Researcher: The target is a Streptomyces winged helix-turn-helix domain-containing protein: MSSYPLVGDGIDPVVLSRTLSLPHPQMRVVAFYLTARKDPEFDYGVVMTGQEIAEAIDMNRTTFSKQLPVLTKAGWLRVAQRHGNVTYYGLGPVAEPERSNVVPLRRTA

The starting binder is this nanobody, numbered sequentially: EVQLVESGGGVVQPGGSLRLSCAASGFTLGYYIMYWYRQAAGIERELIASIFLPVLIKYVDSVKGRFTISRDNSENTMYLQMNSLRAEDTGLYYCARPKSVRGALFLAGPSEMDYWGQGTLVTVSS

The two are predicted to dock like this:
């Protein structure tokens, strides 16, 4: 199960360090997804519209939308579920802590 | 052990400024979303601001433009700069750490917190 904040009380230090290296628009989007509620019924995606997320992080809607494919290609996000024209995203492998004693079922290299 | 210690409260005239500090020990403050709450007499604690990373800071509407949240990771301390203070800002100010960083960034309620400081009193009076 790849989910969300995978380190008990706080953000995993490795994930935090990776996040801090991002350009500020990408860092803001990733910071949102690191802390947002993930819905197990939507494959641990964040069930919010792009408009709602953009407003929550004080980002122009178009600027926000431009980050999604870039962050997905880079492994920060993943497509969790699609419903018609709406895509829900969850955390990708770059945003998850290393778990050397656990092998994720859906892990891809 | 986890502790949060607020300081910097005091008595100030309307329009004045105060800077509050929240010193954290027993955990790394930078790994969490951190929150400022305040409580006026006879009212439940109210969320006023949150910070996660330098790029994600949220304020409630009543303090936007007047209050600035920040933190210094080298001192493991969070700050609240309060400017243009008003009588309705009077209250006990708390910093809080959530049980988990899971959930909506700004919408955490008091029941989602596992550690609170003792509070620091801010009185705005003429």
């Amino acid at each position: 199960m790849s989910s969300y904040p995978l380190v008990g009380d706080g953000i995993d230090p490795v994930v935090l360090s990776r996040t801090l290296s991002l350009p500020h628009p990408q860092m803001r989007v990733v910071a949102f997804y690191l802390t947002a509620r993930k819905d197990p019924e939507f494959d641990y995606g964040v069930v919010m519209t792009g408009q709602e997320i953009a407003e929550a992080i004080d980002m122009n809607r178009t600027t926000f939308s431009k980050q999604l494919p870039v962050l997905t290609k880079a492994g920060w996000l993943r497509v969790a579920q699609r419903h018609g024209n709406v895509t829900y995203y969850g955390l990708g492998p770059v945003a998850e802590p290393e778990r050397s004693n656990v092998v994720p079922l859906r892990r891809t290299a | 052990e986890v502790q949060l210690v607020e300081s910097g409260g005091g008595v100030v005239q309307p329009g004045g400024s105060l800077r509050l500090s929240c010193a954290a020990s027993g955990f790394t403050l930078g790994y969490y979303i951190m929150y400022w709450y305040r409580q006026a007499a006879g009212i439940e604690r109210e969320l006023i601001a949150s910070i996660f990373l330098p790029v994600l800071i949220k304020y409630v509407d009543s303090v936007k433009g007047r209050f600035t949240i920040s933190r210094d990771n080298s001192e493991n301390t969070m700050y609240l700069q309060m400017n243009s203070l008003r009588a309705e800002d009077t209250g006990l100010y708390y910093c809080a750490r959530p049980k988990s960083v899971r959930g909506a960034l700004f919408l955490a309620g008091p029941s989602e917190m596992d550690y609170w400081g003792q509070g620091t009193l801010v009185t705005v009076s003429s």

Modeller: Every structure and binding outcome here is computed, not measured.

Researcher: How would the binder replacements G30->E and V101->N change engagement with the target?

Modeller: Predicted engagement is about unchanged, so the start remains the working design. In CDR1, E30 rests against target L16, which glycine only grazed. In CDR3, N101 keeps target I11 but loses G10, and the binder's L105 leaves target F32 and T35.

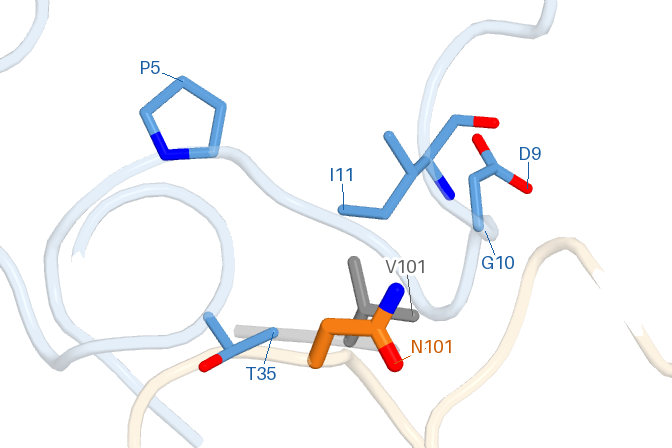
V101->N is shown near target G10 and I11, with the old side chain gray, the new one orange and target residues blue. These views use one predicted model apiece and draw its polar contacts as dashes; the text follows the consensus of the predictions, so the two can differ.

Researcher: Is the R102->G mutant predicted to be the better binder?

Modeller: No, comparable, so it isn't kept. This CDR3 arginine only brushes target T35, and glycine merely skims T35, A36 and R37, suggesting that the long side chain contributes little.

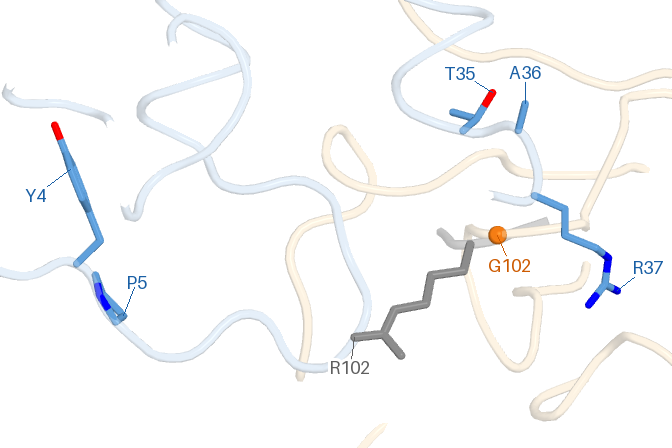
R102->G is shown near target T35, A36 and R37.

Researcher: Is F52->L with V55->Q expected to enhance or reduce affinity?

Modeller: It is expected to reduce it. In CDR2, the smaller L52 holds target I11 and A31 but loses L34 and T35. Q55 keeps the backbone hydrogen bond to target R28 but no longer packs against that residue. Either loss could matter.

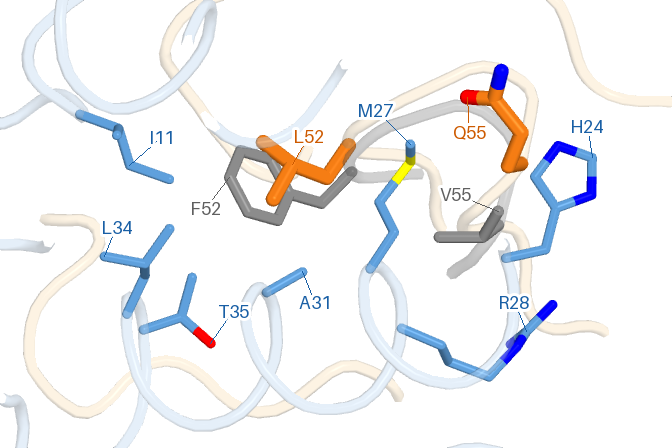
F52->L and V55->Q are shown with target I11, R28, A31, L34 and T35.

Researcher: Is it correct that F52->L with V101->N outperforms the working design?

Modeller: No, it is predicted to underperform. L52 again misses target L34, and polar N101 gives up valine's packing against target G10 and I11. Both replacements plausibly weaken the cover over this largely nonpolar patch.

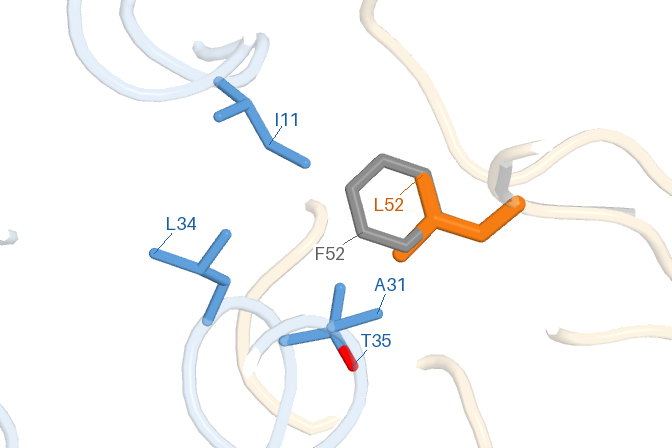
F52->L is shown with target I11, A31, L34 and T35.

Researcher: Does G30->E alone improve binding?

Modeller: Yes, it is a predicted improvement and becomes the working design. Glutamate supplies a side chain to lie against target L16, probably through its methylene groups, although the binder's L105 loses target F32 and T35. By comparison, V101->N apparently cancelled this benefit earlier.

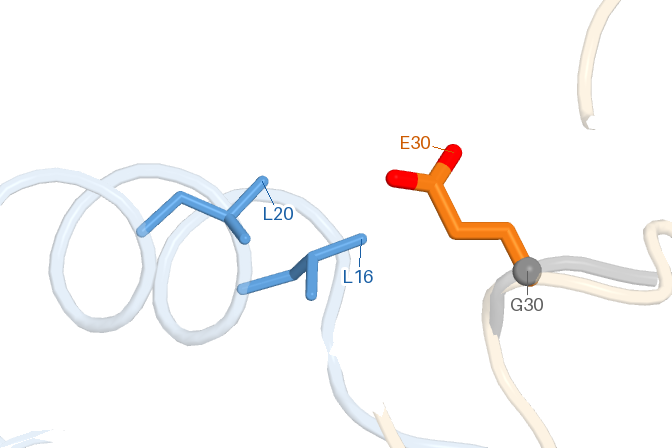
G30->E is shown beside target L16 and L20.

Researcher: How would K58->R with V101->F change engagement?

Modeller: Modelled engagement stays about level, and neither is kept. F101 reaches beyond target G10 to I11, L34 and T35, while R58 in CDR2 loses lysine's salt bridge to target D58. The two effects may cancel.

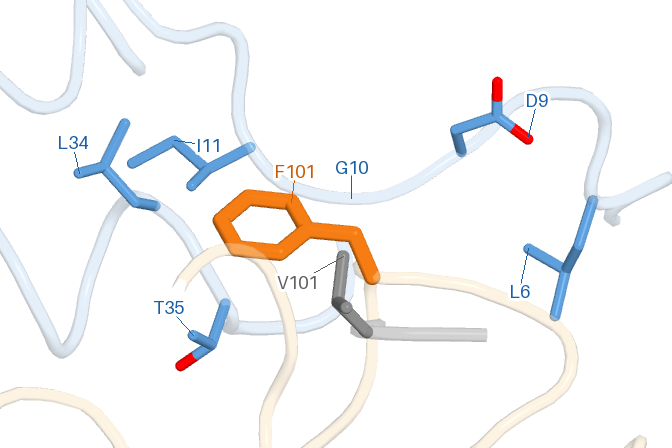
V101->F is shown with target G10, I11, L34 and T35.

Researcher: Is the mutant with L105->F and E112->D predicted to bind better?

Modeller: Yes, predicted better, and both carry forward. Where L105 had no stable contact, F105 in CDR3 lies against target F32, T35 and A56 and forms a backbone hydrogen bond with T35. Binder F52 gains target L34, though binder K58 loses its salt bridge. Position 112 makes no lasting contact either way, so the aromatic ring is the likelier cause, but it isn't isolated.

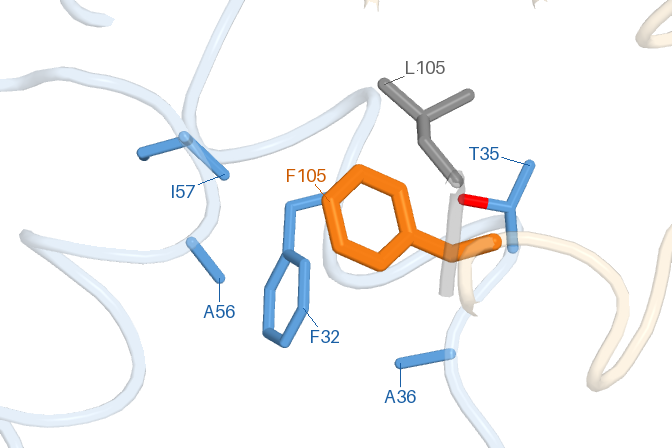
L105->F is shown with target F32, T35, A56 and I57.

Researcher: Should E30->G with F105->L enhance or reduce affinity?

Modeller: The expected effect is a reduction. G30 hardly reaches target L16, and L105 keeps only a glancing contact with target T35, losing the ring's packing and the backbone bond. The binder's D112 remains, so it cannot sustain the gains alone.

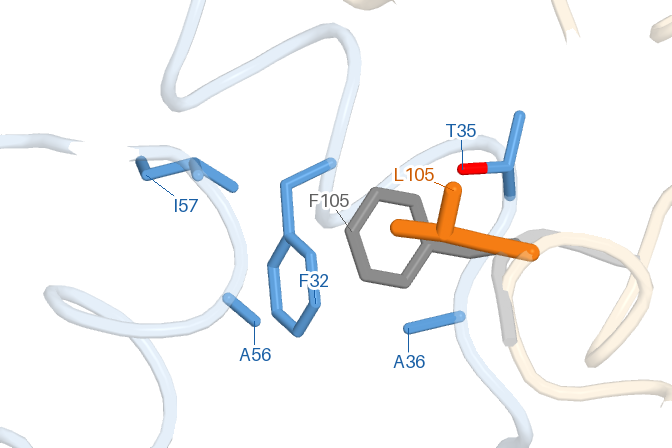
F105->L is shown with target F32, T35, A56 and I57.

Researcher: Is it fair to say Y32->H with K58->M outperforms the working design?

Modeller: No, it underperforms in the predictions. H32 in CDR1 meets target D9 and G10 as tyrosine did. M58 lacks lysine's amino group and loses the hydrogen bond to the backbone of target A56. That is the visible loss, though histidine may also cost something.

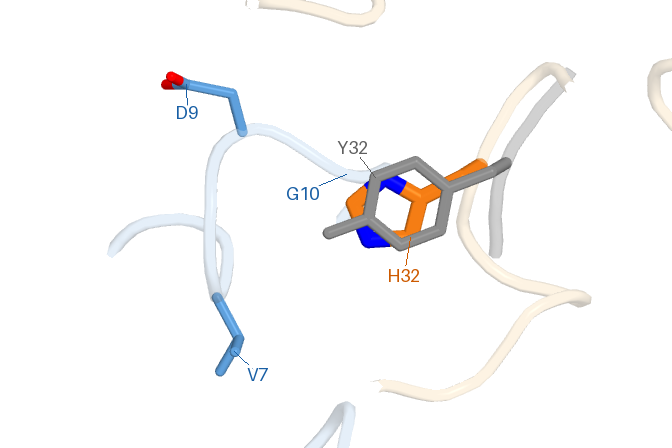
Y32->H is shown near target V7, D9 and G10.

Researcher: Does K99->R with V101->I represent an improvement?

Modeller: Yes, computed binding improves, and both join the working design. I101 retains valine's backbone hydrogen bond to target D9 and contact with G10, and adds I11, plausibly through its extra carbon. Binder position 99 only grazes target D9 with either residue, but its share can't be separated.

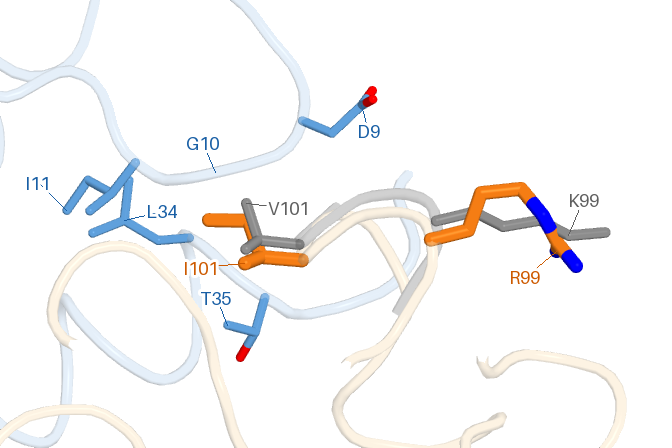
V101->I and K99->R are shown with target D9, G10 and I11.

Researcher: What would S100->G do to engagement?

Modeller: It weakens predicted engagement. This CDR3 serine sits against target D9, which glycine scarcely reaches. Glycine may also loosen the loop beside the binder's I101.

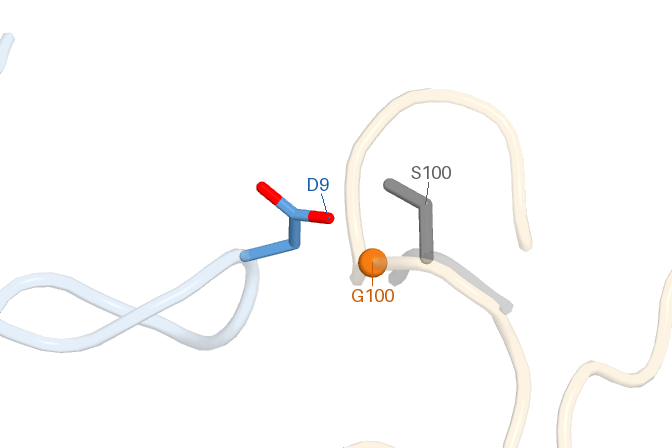
S100->G is shown beside target D9.

Researcher: Is D114->A predicted to give the better binder?

Modeller: No, predicted comparable, so D114 stays. Neither residue at this CDR3 position holds a target contact. Binder S100 gains a hydrogen bond to the backbone of target D9, without evident benefit.

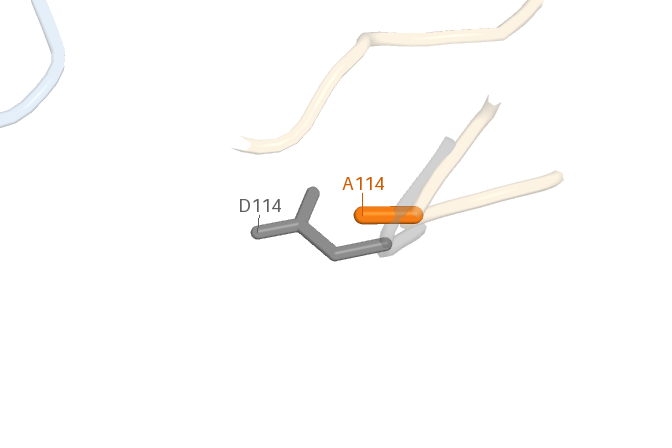
D114->A is shown with no target residue close enough to draw.

Researcher: Is F52->W with V55->H expected to be affinity-enhancing or affinity-reducing?

Modeller: Expected to be strongly reducing. W52 loses target L34 despite its larger ring. H55 hydrogen-bonds to target H24 but gives up M27 and R28, including the backbone bond, and binder L56 leaves target A31 and I57. The bulkier pair probably shifts CDR2 out of its fit against the helices.

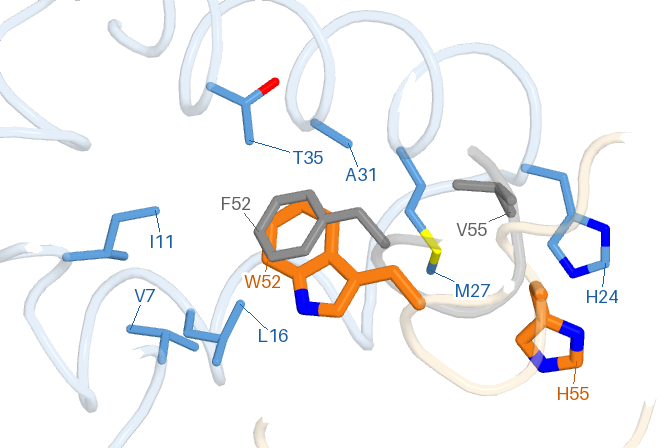
F52->W and V55->H are shown with target I11, H24, M27, A31 and T35.

Researcher: Is it correct that Y32->R with K58->M outperforms the working design?

Modeller: No, its predicted binding is far worse. R32 keeps target G10 but loses D9, despite their opposite charges, while M58 gains packing against target A56 and I57. Losing tyrosine's flat ring may be the problem, but both mutants at binder position 32 also carry M58, so the blame is uncertain.

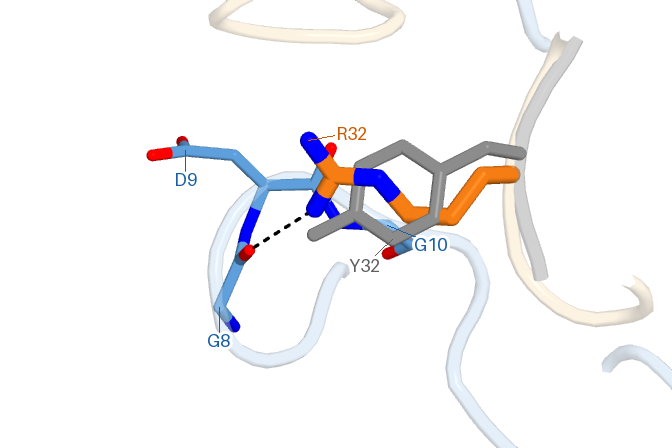
Y32->R is shown near target G8, D9 and G10.

Researcher: Does F52->Y with L53->I improve binding?

Modeller: No, it is a large predicted regression. Y52 loses target L34. I53 trades target T19 for L20, M27 and A31, while binder P54 loses target M27. Tyrosine's hydroxyl may suit this nonpolar patch poorly, but the contacts alone don't explain so large a drop.

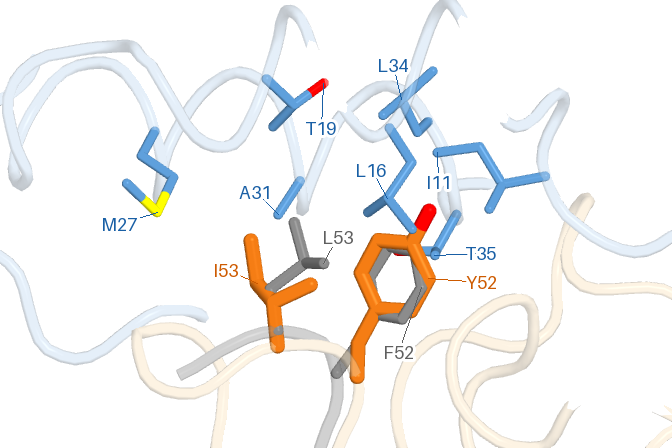
F52->Y and L53->I are shown with target I11, T19, M27, A31 and L34.

Researcher: How would L56->V with R102->M change engagement?

Modeller: Modelled engagement weakens. The shorter V56 keeps target A31 but cannot hold I57, and binder F52 and V55 lose packing against target L34 and R28, respectively. Binder position 102 stays marginal and tolerated glycine earlier, so I suspect the shortened CDR2 side chain.

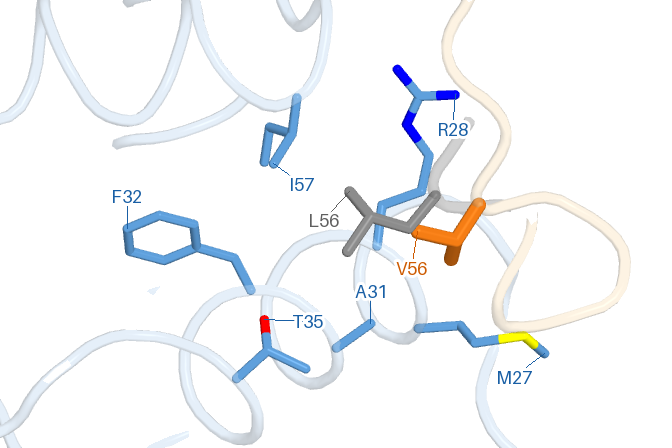
L56->V is shown with target R28, A31 and I57.

Researcher: Is the mutant with K58->W and S100->N predicted to be the better binder?

Modeller: No, predicted worse. W58 only brushes target A56, as lysine does in the working design, and N100 lies against target D9 like serine. Binder L56 even gains target F32, so the contacts don't account for the decline.

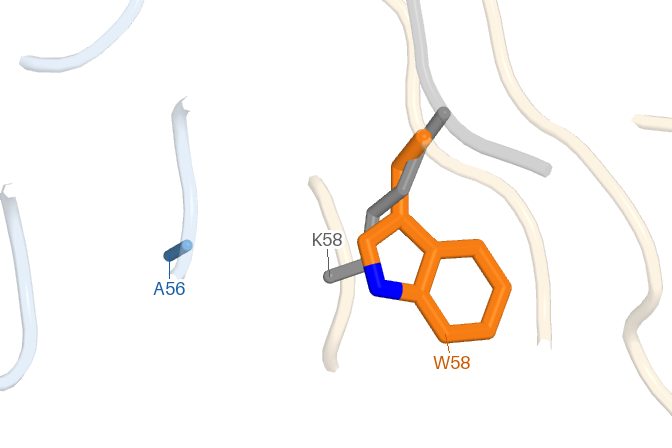
K58->W is shown beside target A56.

Researcher: Which design is best overall?

Modeller: The one carrying G30->E, K99->R, V101->I, L105->F and E112->D. It is predicted to bind far better than the start, with a confidently modelled interface: EVQLVESGGGVVQPGGSLRLSCAASGFTLEYYIMYWYRQAAGIERELIASIFLPVLIKYVDSVKGRFTISRDNSENTMYLQMNSLRAEDTGLYYCARPRSIRGAFFLAGPSDMDYWGQGTLVTVSS

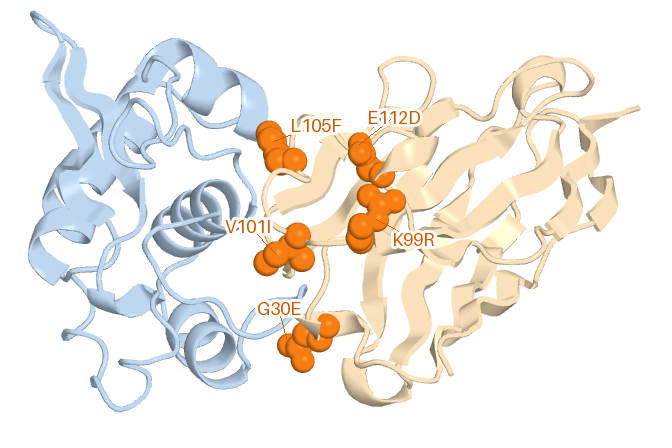
The final complex is shown with the target pale blue, the binder pale orange and side chains that differ from the start as orange spheres.

Researcher: What does this target want from a binder?

Modeller: The predictions favor closely fitted nonpolar side chains supported by backbone hydrogen bonds. In CDR1, that means E30 reaching target L16, Y31 bonding to the backbone of target I11, and Y32's ring over target D9 and G10. In CDR2, they favor F52 across target I11, A31, L34 and T35, compact V55 against target H24, M27 and R28, and L56 bridging target A31 and I57.

In CDR3, they favor small S100 against target D9, aliphatic I101 against target G10 and I11, and aromatic F105 against target F32, T35, A56 and I57. The backbone of binder residues 103 to 105 bonds to that of target T35, while binder positions 102 and 114 look more tolerant of change.

The predictions argue against glycine at binder positions 30 and 100. With less certainty, because these replacements came in pairs, they also discourage asparagine at 101, larger polar residues at 55, shortening 56, and replacing Y32 or F52. Every mutant at binder position 52 loses target L34 and is predicted to bind worse.